# A minibinder for an Arcanobacterium N-acyltransferase

Our target is a predicted GNAT-family N-acyltransferase from Arcanobacterium.

Target: MTVIKHLSGADDLSSVLALRLEVFVCEQNVPVELEKDQRDTASGTFHVAVLDDEQRVIGTGRIFRDDDGRVHIGRVVVKREFRGGGIGEAVMSELAGLALSEFSSQGMVTIYLFAQRAAIGFYERLGYVIESDDIVLDAGIEHKLMSRVLSVCEFQRQ

Starting binder: RRIEDIMSPEERERFRELLDEAQRKSNGRFSEETFDEVFRRFAEEEGREGEPEELKEQLLSLVQ

Structure prediction before any mutation:
Amino acid sequence: MTVIKHLSGADDLSSVLALRLEVFVCEQNVPVELEKDQRDTASGTFHVAVLDDEQRVIGTGRIFRDDDGRVHIGRVVVKREFRGGGIGEAVMSELAGLALSEFSSQGMVTIYLFAQRAAIGFYERLGYVIESDDIVLDAGIEHKLMSRVLSVCEFQRQ
Amino acid sequence: RRIEDIMSPEERERFRELLDEAQRKSNGRFSEETFDEVFRRFAEEEGREGEPEELKEQLLSLVQ
């Protein structure tokens, strides 16, 4: 049985950050200095944590408004042993709810993300579309900008 | 500095396993004390007890 928590940048993020260390650094070999940024604890950043029945964080992601005013999801990870079981979808659904509750205008929000090549299909199944064919390299990994327009009416019917 | 330049794939996998075990034993809580214990056990198992603090500090900073 899983539990989902919402955290702000002011909360204790240690368990969320430990999962990110496990996946991004230990598994994906992301450079240590590139994983750390100041966005995690910034005012207006929200985190989702999916907990298993042993209280481990097994899925996480964050959402914030970037410096250009775009609503952006990032740092989406699922613990290796729990992939393929709907955890990633649950993280994204909770983040979409936060986008509407915290960042929408007139019941609408456009959500942006940079998708690693291997994850593009996952985000496409969730209604995200590629914004540009431009490839952005981050830590040597190819990313593409994707987006989804979401409304309160459409989200509640899901 | 890339983690693969300072930890082998086997060391990274073992460190991941130790993190997971520590989180289970602490009922999901994760503290600097938990990290210190994980890293100390990792260093002992991998024969790196004499390593400079640089690796530990870099990894710790990611969870604070």

Every structure and binding outcome here is a computed prediction, not a measurement.

## The first helix and its flanking loops

We begin with the binder's asparagine 27 to serine, which is predicted to engage the target about as tightly as the starting design. Either side chain only grazes the target's Glu54 and Gln55. The start remains our incumbent, the best design so far.

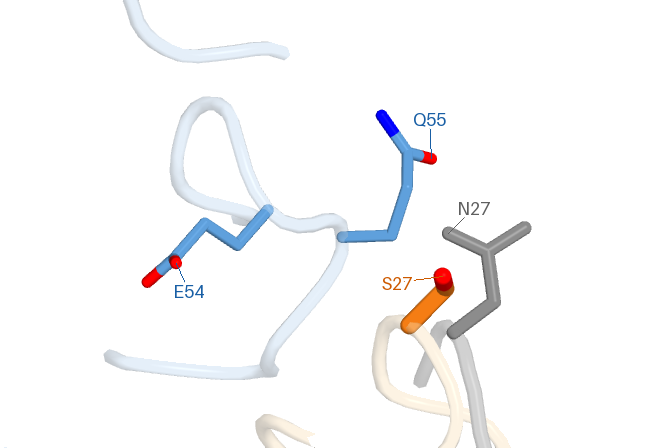
Asparagine 27 to serine beside Glu54 and Gln55, with the old side chain gray, the new one orange and target residues blue. These views use one predicted model apiece and draw its polar contacts as dashes; some don't hold up in repeat predictions, and the text doesn't count them.

For phenylalanine 15 to histidine, the predicted verdict is unfavorable. Phe15 sits in the first helix, brushing the target's Leu21 and Cys26, and the variant cannot be placed reliably. A polar ring may suit these greasy neighbors poorly.

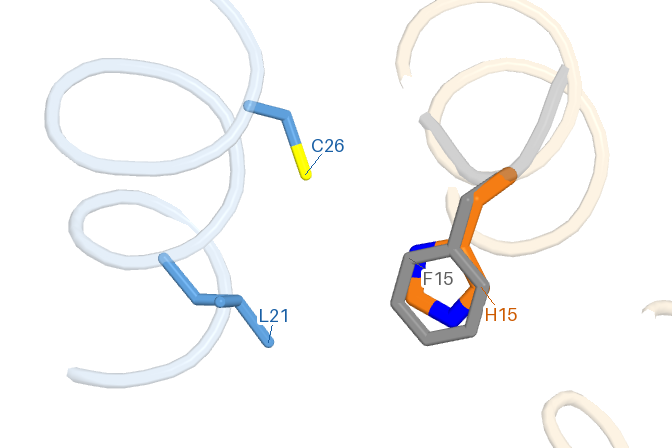
Phenylalanine 15 to histidine, laid onto the earlier pose, near the target's Leu21 and Cys26.

Next, arginine 2 to asparagine, phenylalanine 30 to tyrosine and leucine 59 to tyrosine are predicted to make a far poorer binder. In the incumbent, Arg2 rests on the target's Pro31, Phe30 on Ser14 and Ala18, and Leu59 skims Leu21 and Val32. The pose becomes uncertain, and we cannot single out a cause.

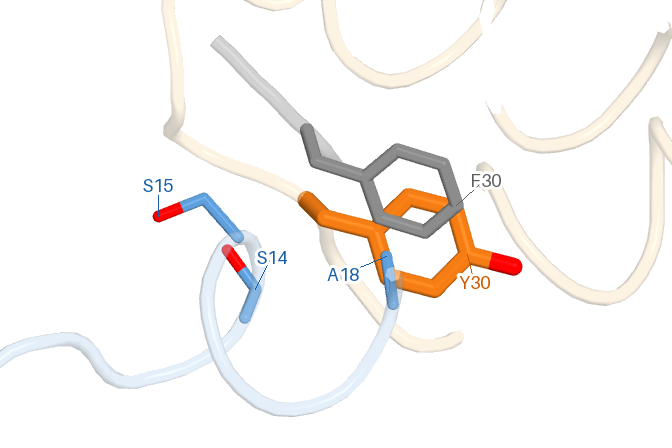
Phenylalanine 30 to tyrosine near the target's Ser14, Ser15 and Ala18.

Now isoleucine 3 to leucine, arginine 24 to glutamine and phenylalanine 30 to valine: predicted binding falls sharply, with no dependable pose. Ile3 normally lies against the target's Val25 and Asn29, and Arg24 against Arg56. Valine may be too short to fill Phe30's place, though this step cannot isolate that.

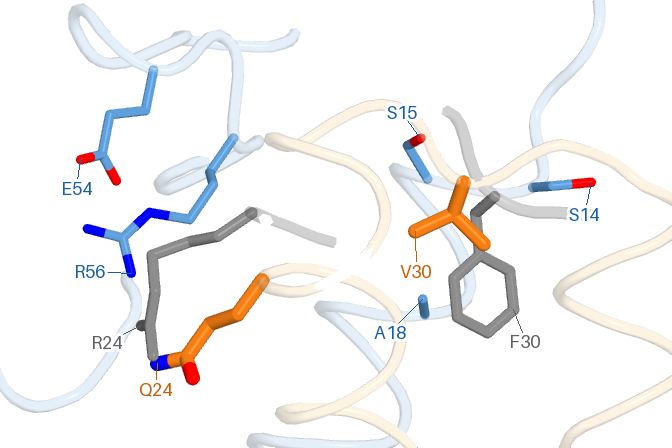
Phenylalanine 30 to valine and arginine 24 to glutamine, with the target's Ser14, Ala18, Glu54 and Arg56.

## Around the target's Val32 and its charged residues

The predicted effect of glutamine 58 to valine is that binding gets neither stronger nor weaker. In the third helix, valine turns a glancing contact with the target's Val32 into hydrophobic packing, and the binder's Leu62 reaches the target's Leu21. Added contact alone isn't enough, and the incumbent stays.

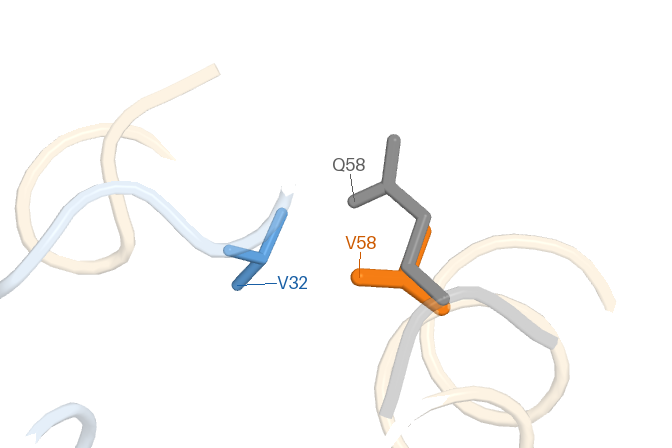
Glutamine 58 to valine beside the target's Val32.

Glutamate 13 to tyrosine computes as negative for binding. Glu13, in the first helix, forms a salt bridge with the target's Arg80. Tyrosine cannot supply that charge, which may be why the variant finds no clear placement.

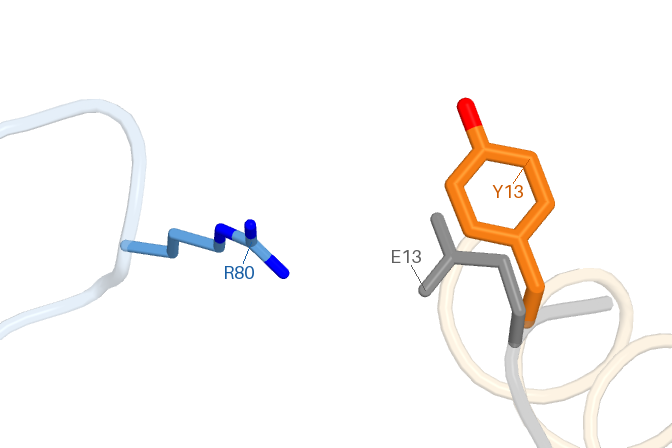
Glutamate 13 to tyrosine beside the target's Arg80.

The binder bearing arginine 24 to lysine is expected to hold about as tightly as the incumbent. Both side chains lie along the target's Arg56, positive beside positive, so the packing and any repulsion persist. We keep arginine.

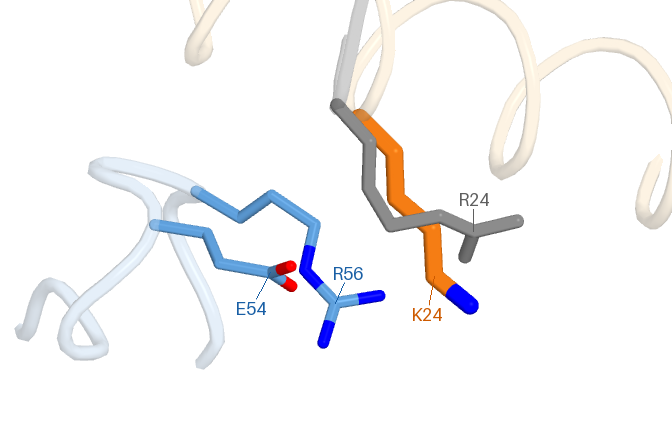
Arginine 24 to lysine near the target's Glu54 and Arg56.

Looking at leucine 59 to aspartate, the modelled verdict is strongly unfavorable. Leucine only brushes the target's Leu21 and Val32, yet aspartate leaves no trustworthy pose. Plausibly, a carboxylate pays heavily for losing water among those hydrocarbons.

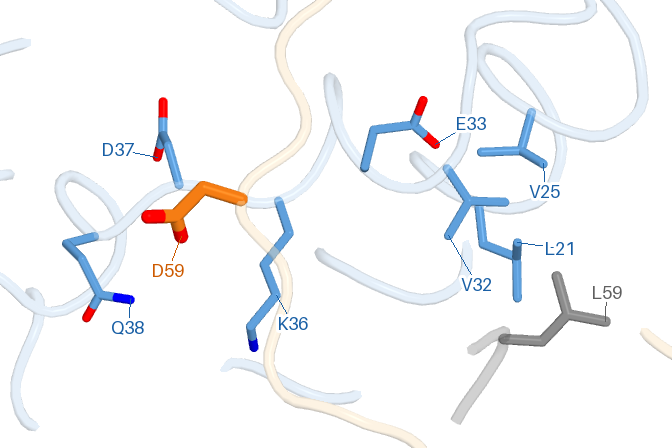
Leucine 59 to aspartate, laid onto the earlier pose, with target residues including Leu21, Val25 and Val32.

Arginine 1 to lysine is predicted to leave binding essentially unchanged. The backbone hydrogen bond to the target's Glu33 survives, and another forms between the binder's backbone and that of Val32. Main-chain bonding probably cares little which side chain is attached. Arginine stays.

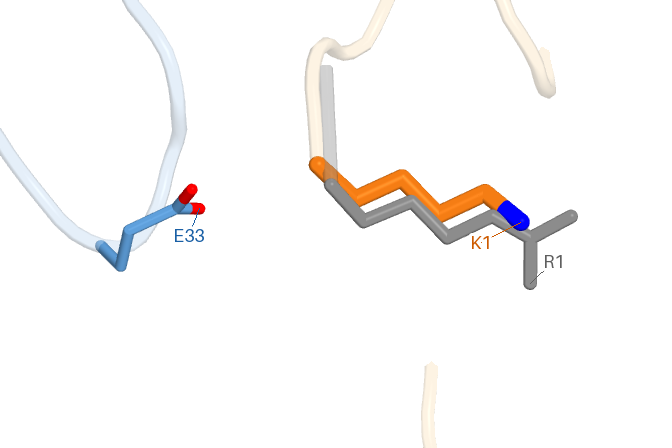
Arginine 1 to lysine beside the target's Glu33.

Aspartate 20 to valine: computed binding is far down. From the first helix, Asp20 makes salt bridges to the target's Arg56 and Lys79. Valine can pair with neither, a likely reason the pose becomes unreliable.

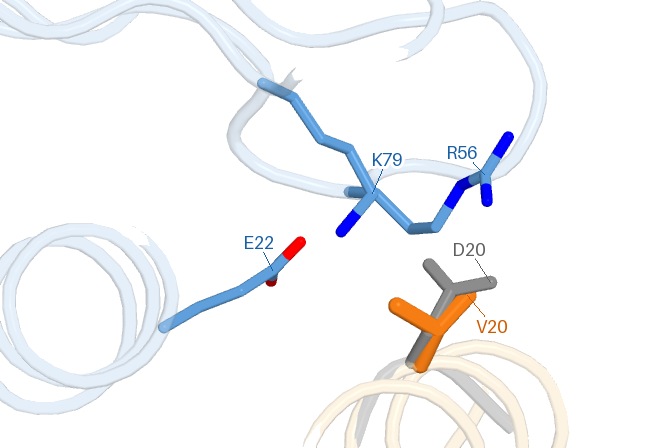
Aspartate 20 to valine, laid onto the earlier pose, near the target's Glu22, Arg56 and Lys79.

The predicted effect of glutamate 4 to aspartate, arginine 16 to glutamate and glutamine 23 to tyrosine is that binding gets much weaker. Glu4 hydrogen-bonds to the target's Asn29, Arg16 pairs with Glu22 and Glu81, and Gln23 lightly touches residues including Ser15 and Arg56. No clear pose remains. Reversing the charge at 16 is a suspect, but it isn't tested alone.

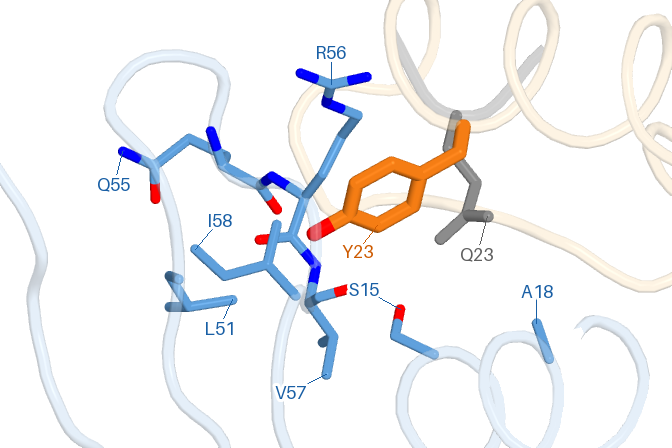
Glutamine 23 to tyrosine, laid onto the earlier pose, with target residues including Ser15, Ala18 and Arg56.

## The face around the target's Leu21

Computed against the incumbent, leucine 59 to lysine is negative for binding. Lysine makes no lasting target contact, and the binder shifts. Its Phe15 settles on the target's Leu21, but Leu19 leaves that residue, and hydrogen bonds from Arg12 to Cys26 and Gly28 to Ser15 disappear. Neither charge seems welcome at 59.

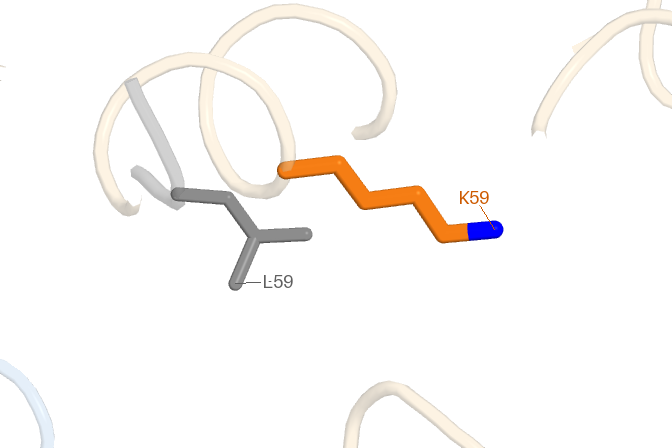
Leucine 59 to lysine, with the old binder laid onto the new pose and no target residue close enough to draw.

A binder combining glutamate 4 to leucine, aspartate 20 to glutamate and leucine 59 to lysine is predicted to hold far less tightly, and its placement is uncertain. Leucine lacks Glu4's polar tip for the target's Asn29, while glutamate extends the charge facing Arg56 and Lys79. Lys59 alone costs less, so one or both companions probably add harm.

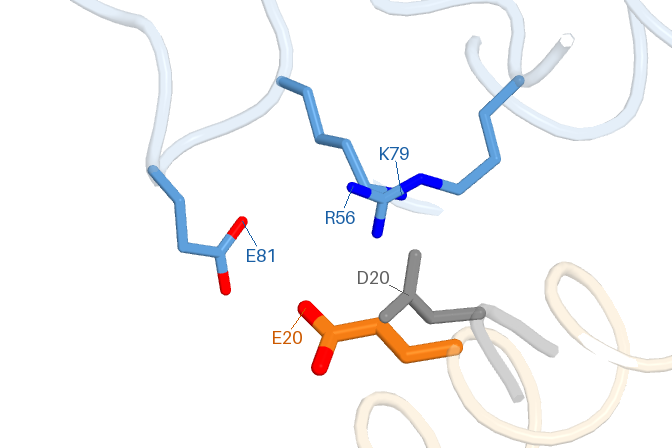
Aspartate 20 to glutamate, laid onto the earlier pose, near the target's Arg56, Lys79 and Glu81.

For leucine 59 to alanine, the predicted verdict is strongly favorable. The binder shifts, and alanine nestles against the target's Leu21, which leucine only skimmed. Phe15 also meets Leu21, Phe30 meets Ser15, and Glu32 gains a backbone hydrogen bond to Asp12. That comes at the expense of Arg2's packing with Pro31, Glu4's with Asn29, and Arg12's hydrogen bond to Cys26. A small, uncharged side chain apparently lets the binder seat better. This is our new incumbent.

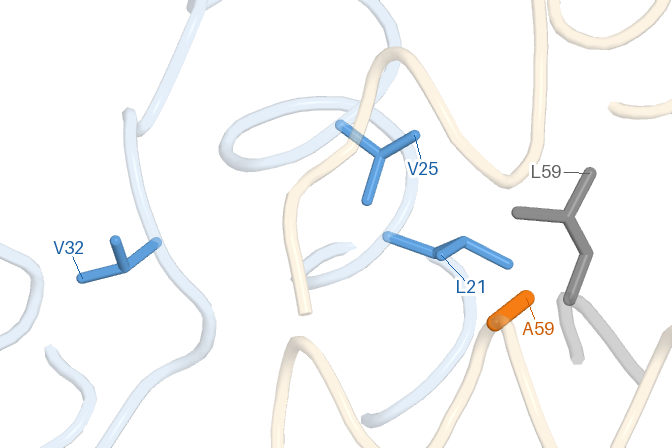
Leucine 59 to alanine near the target's Leu21, Val25 and Val32.

Phenylalanine 35 to methionine, in the second helix, is predicted to make a better binder, and we carry it forward. Both residues cover the target's Ser14, Leu17, Ala18 and Leu21. Flexible methionine may fit that surface more comfortably, but the contacts don't explain the gain: Ala59 loses its packing with Leu21, Arg12 loses a hydrogen bond to Asn29, and Asp20 approaches the like-charged Glu22.

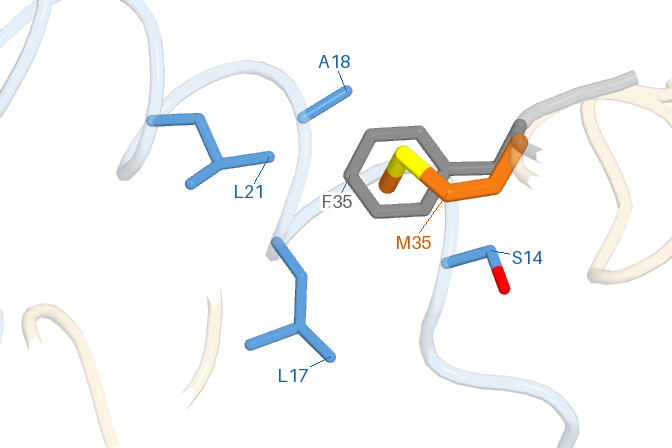
Phenylalanine 35 to methionine against the target's Ser14, Leu17, Ala18 and Leu21.

Phenylalanine 42 to leucine: predicted binding is flat. Neither residue has a steady hold on the target from this second-helix position. Although the binder's Phe15 picks up the target's Val25, the incumbent stands.

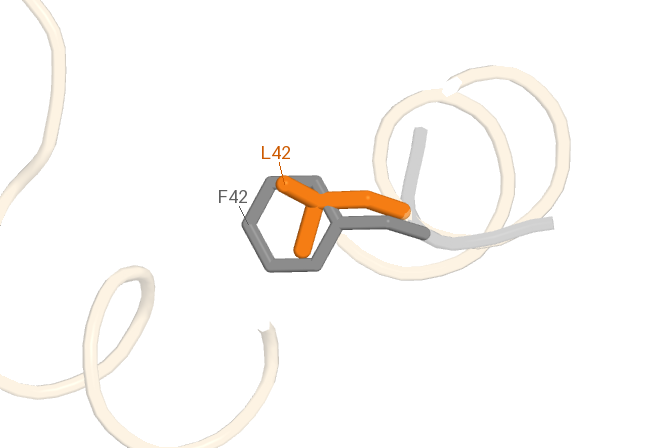
Phenylalanine 42 to leucine, with no target residue close enough to draw.

## The binder's C-terminal end and its neighbors

Serine 61 to alanine is expected to make binding neither stronger nor weaker. Serine leans on the target's Lys36, whereas alanine just grazes it, so that contact seems dispensable. The incumbent keeps serine.

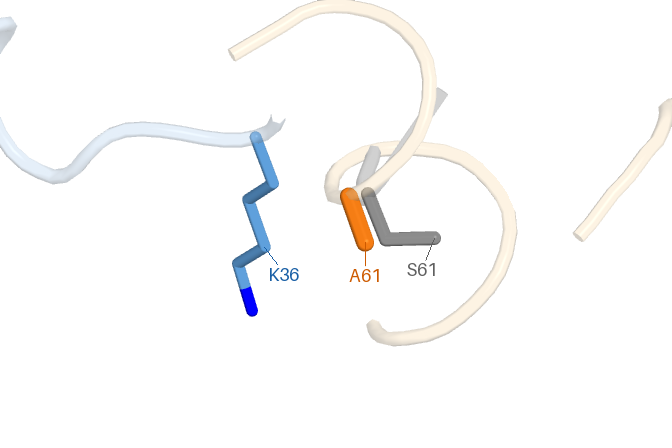
Serine 61 to alanine beside the target's Lys36.

Leucine 60 to isoleucine, valine 63 to alanine and glutamine 64 to valine compute as strongly negative for binding. Position 60 loses the target's Leu17, position 63 loses Phe24, and position 64 loses both Leu17 and a hydrogen bond to Asp40. Backbone bonds to Arg20 and Arg75 persist, and new packing appears at Pro31 and Glu54. The tail's side chains seem to matter, though we cannot divide the blame.

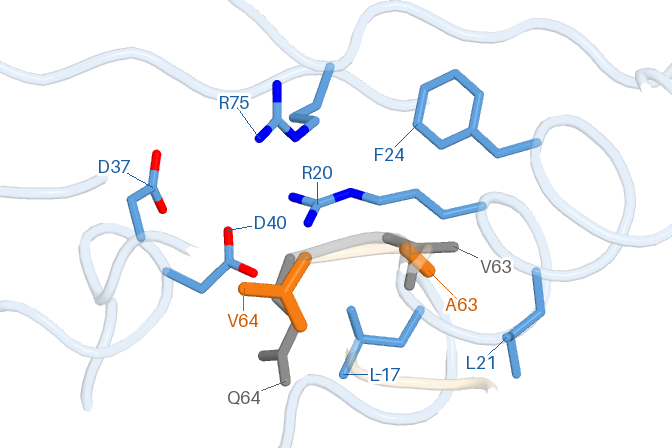
Glutamine 64 to valine and valine 63 to alanine, with target residues including Leu17, Phe24, Asp40 and Arg75.

The binder bearing phenylalanine 15 to leucine, proline 52 to alanine and serine 61 to alanine is predicted to engage the target more tightly, so all three are kept. Leu15 retains the target's Cys26 and gives up Leu21, which the binder's Leu19 now meets. Gln23 gains a hydrogen bond to the backbone of Ser15, while Asp20 nears the like-charged Glu81. Position 52 has no steady target contact, and Ala61 only brushes Leu34 and Lys36. Since Ala61 alone is neutral, the gain probably involves position 15, position 52 or the combination.

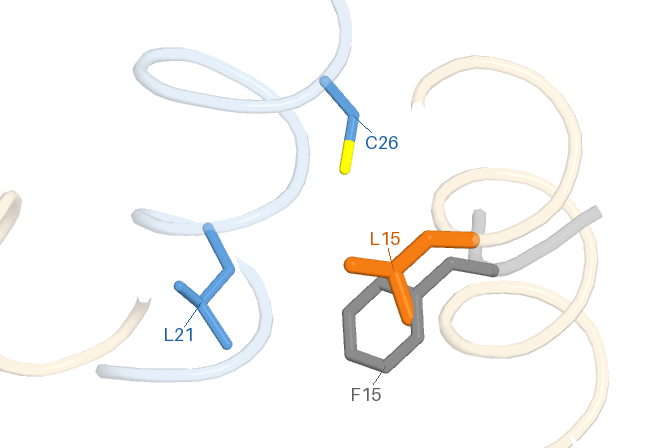
Phenylalanine 15 to leucine near the target's Leu21 and Cys26.

## What this target asks of a binder

That design is our best overall, with Leu15, Met35, Ala52, Ala59 and Ala61. It has a confidently modelled interface and is predicted to bind far better than the start.

Final binder: RRIEDIMSPEERERLRELLDEAQRKSNGRFSEETMDEVFRRFAEEEGREGEAEELKEQALALVQ

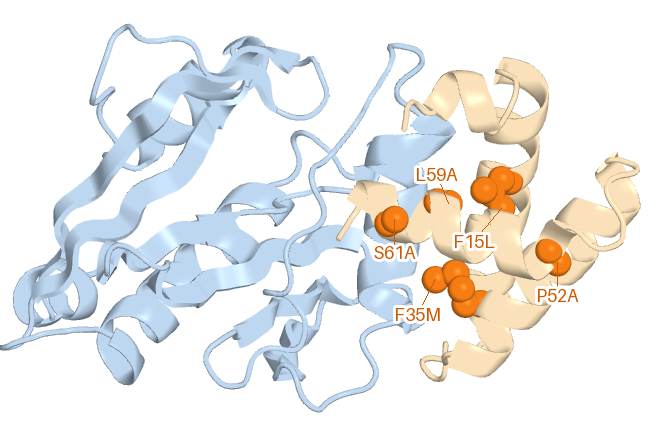
The final complex, with the target pale blue, the binder pale orange and side chains that differ from the start as orange spheres.

The predictions favor a hydrophobic center around the target's Leu17, Ala18 and Leu21, covered by the binder's Leu19, Phe30, Met35, Phe39, Leu60 and Val63. They favor methionine over phenylalanine at 35, a nonpolar side chain at 15 beside the target's Cys26 and, most clearly, small, uncharged alanine at 59.

Around that center, they favor Asp20 facing the target's Arg56 and Lys79, and a tail in which Val63 reaches Phe24 and Gln64 bonds to Asp40. Glutamate is preferred to tyrosine at 13, although its salt bridge is absent from the final model. Positions 1, 24, 27, 42, 58 and 61 tolerate the replacements tried.

What the predictions disfavor is charge at 59, histidine at 15, valine at 20, and changing the side chains at 60, 63 and 64 together as we saw.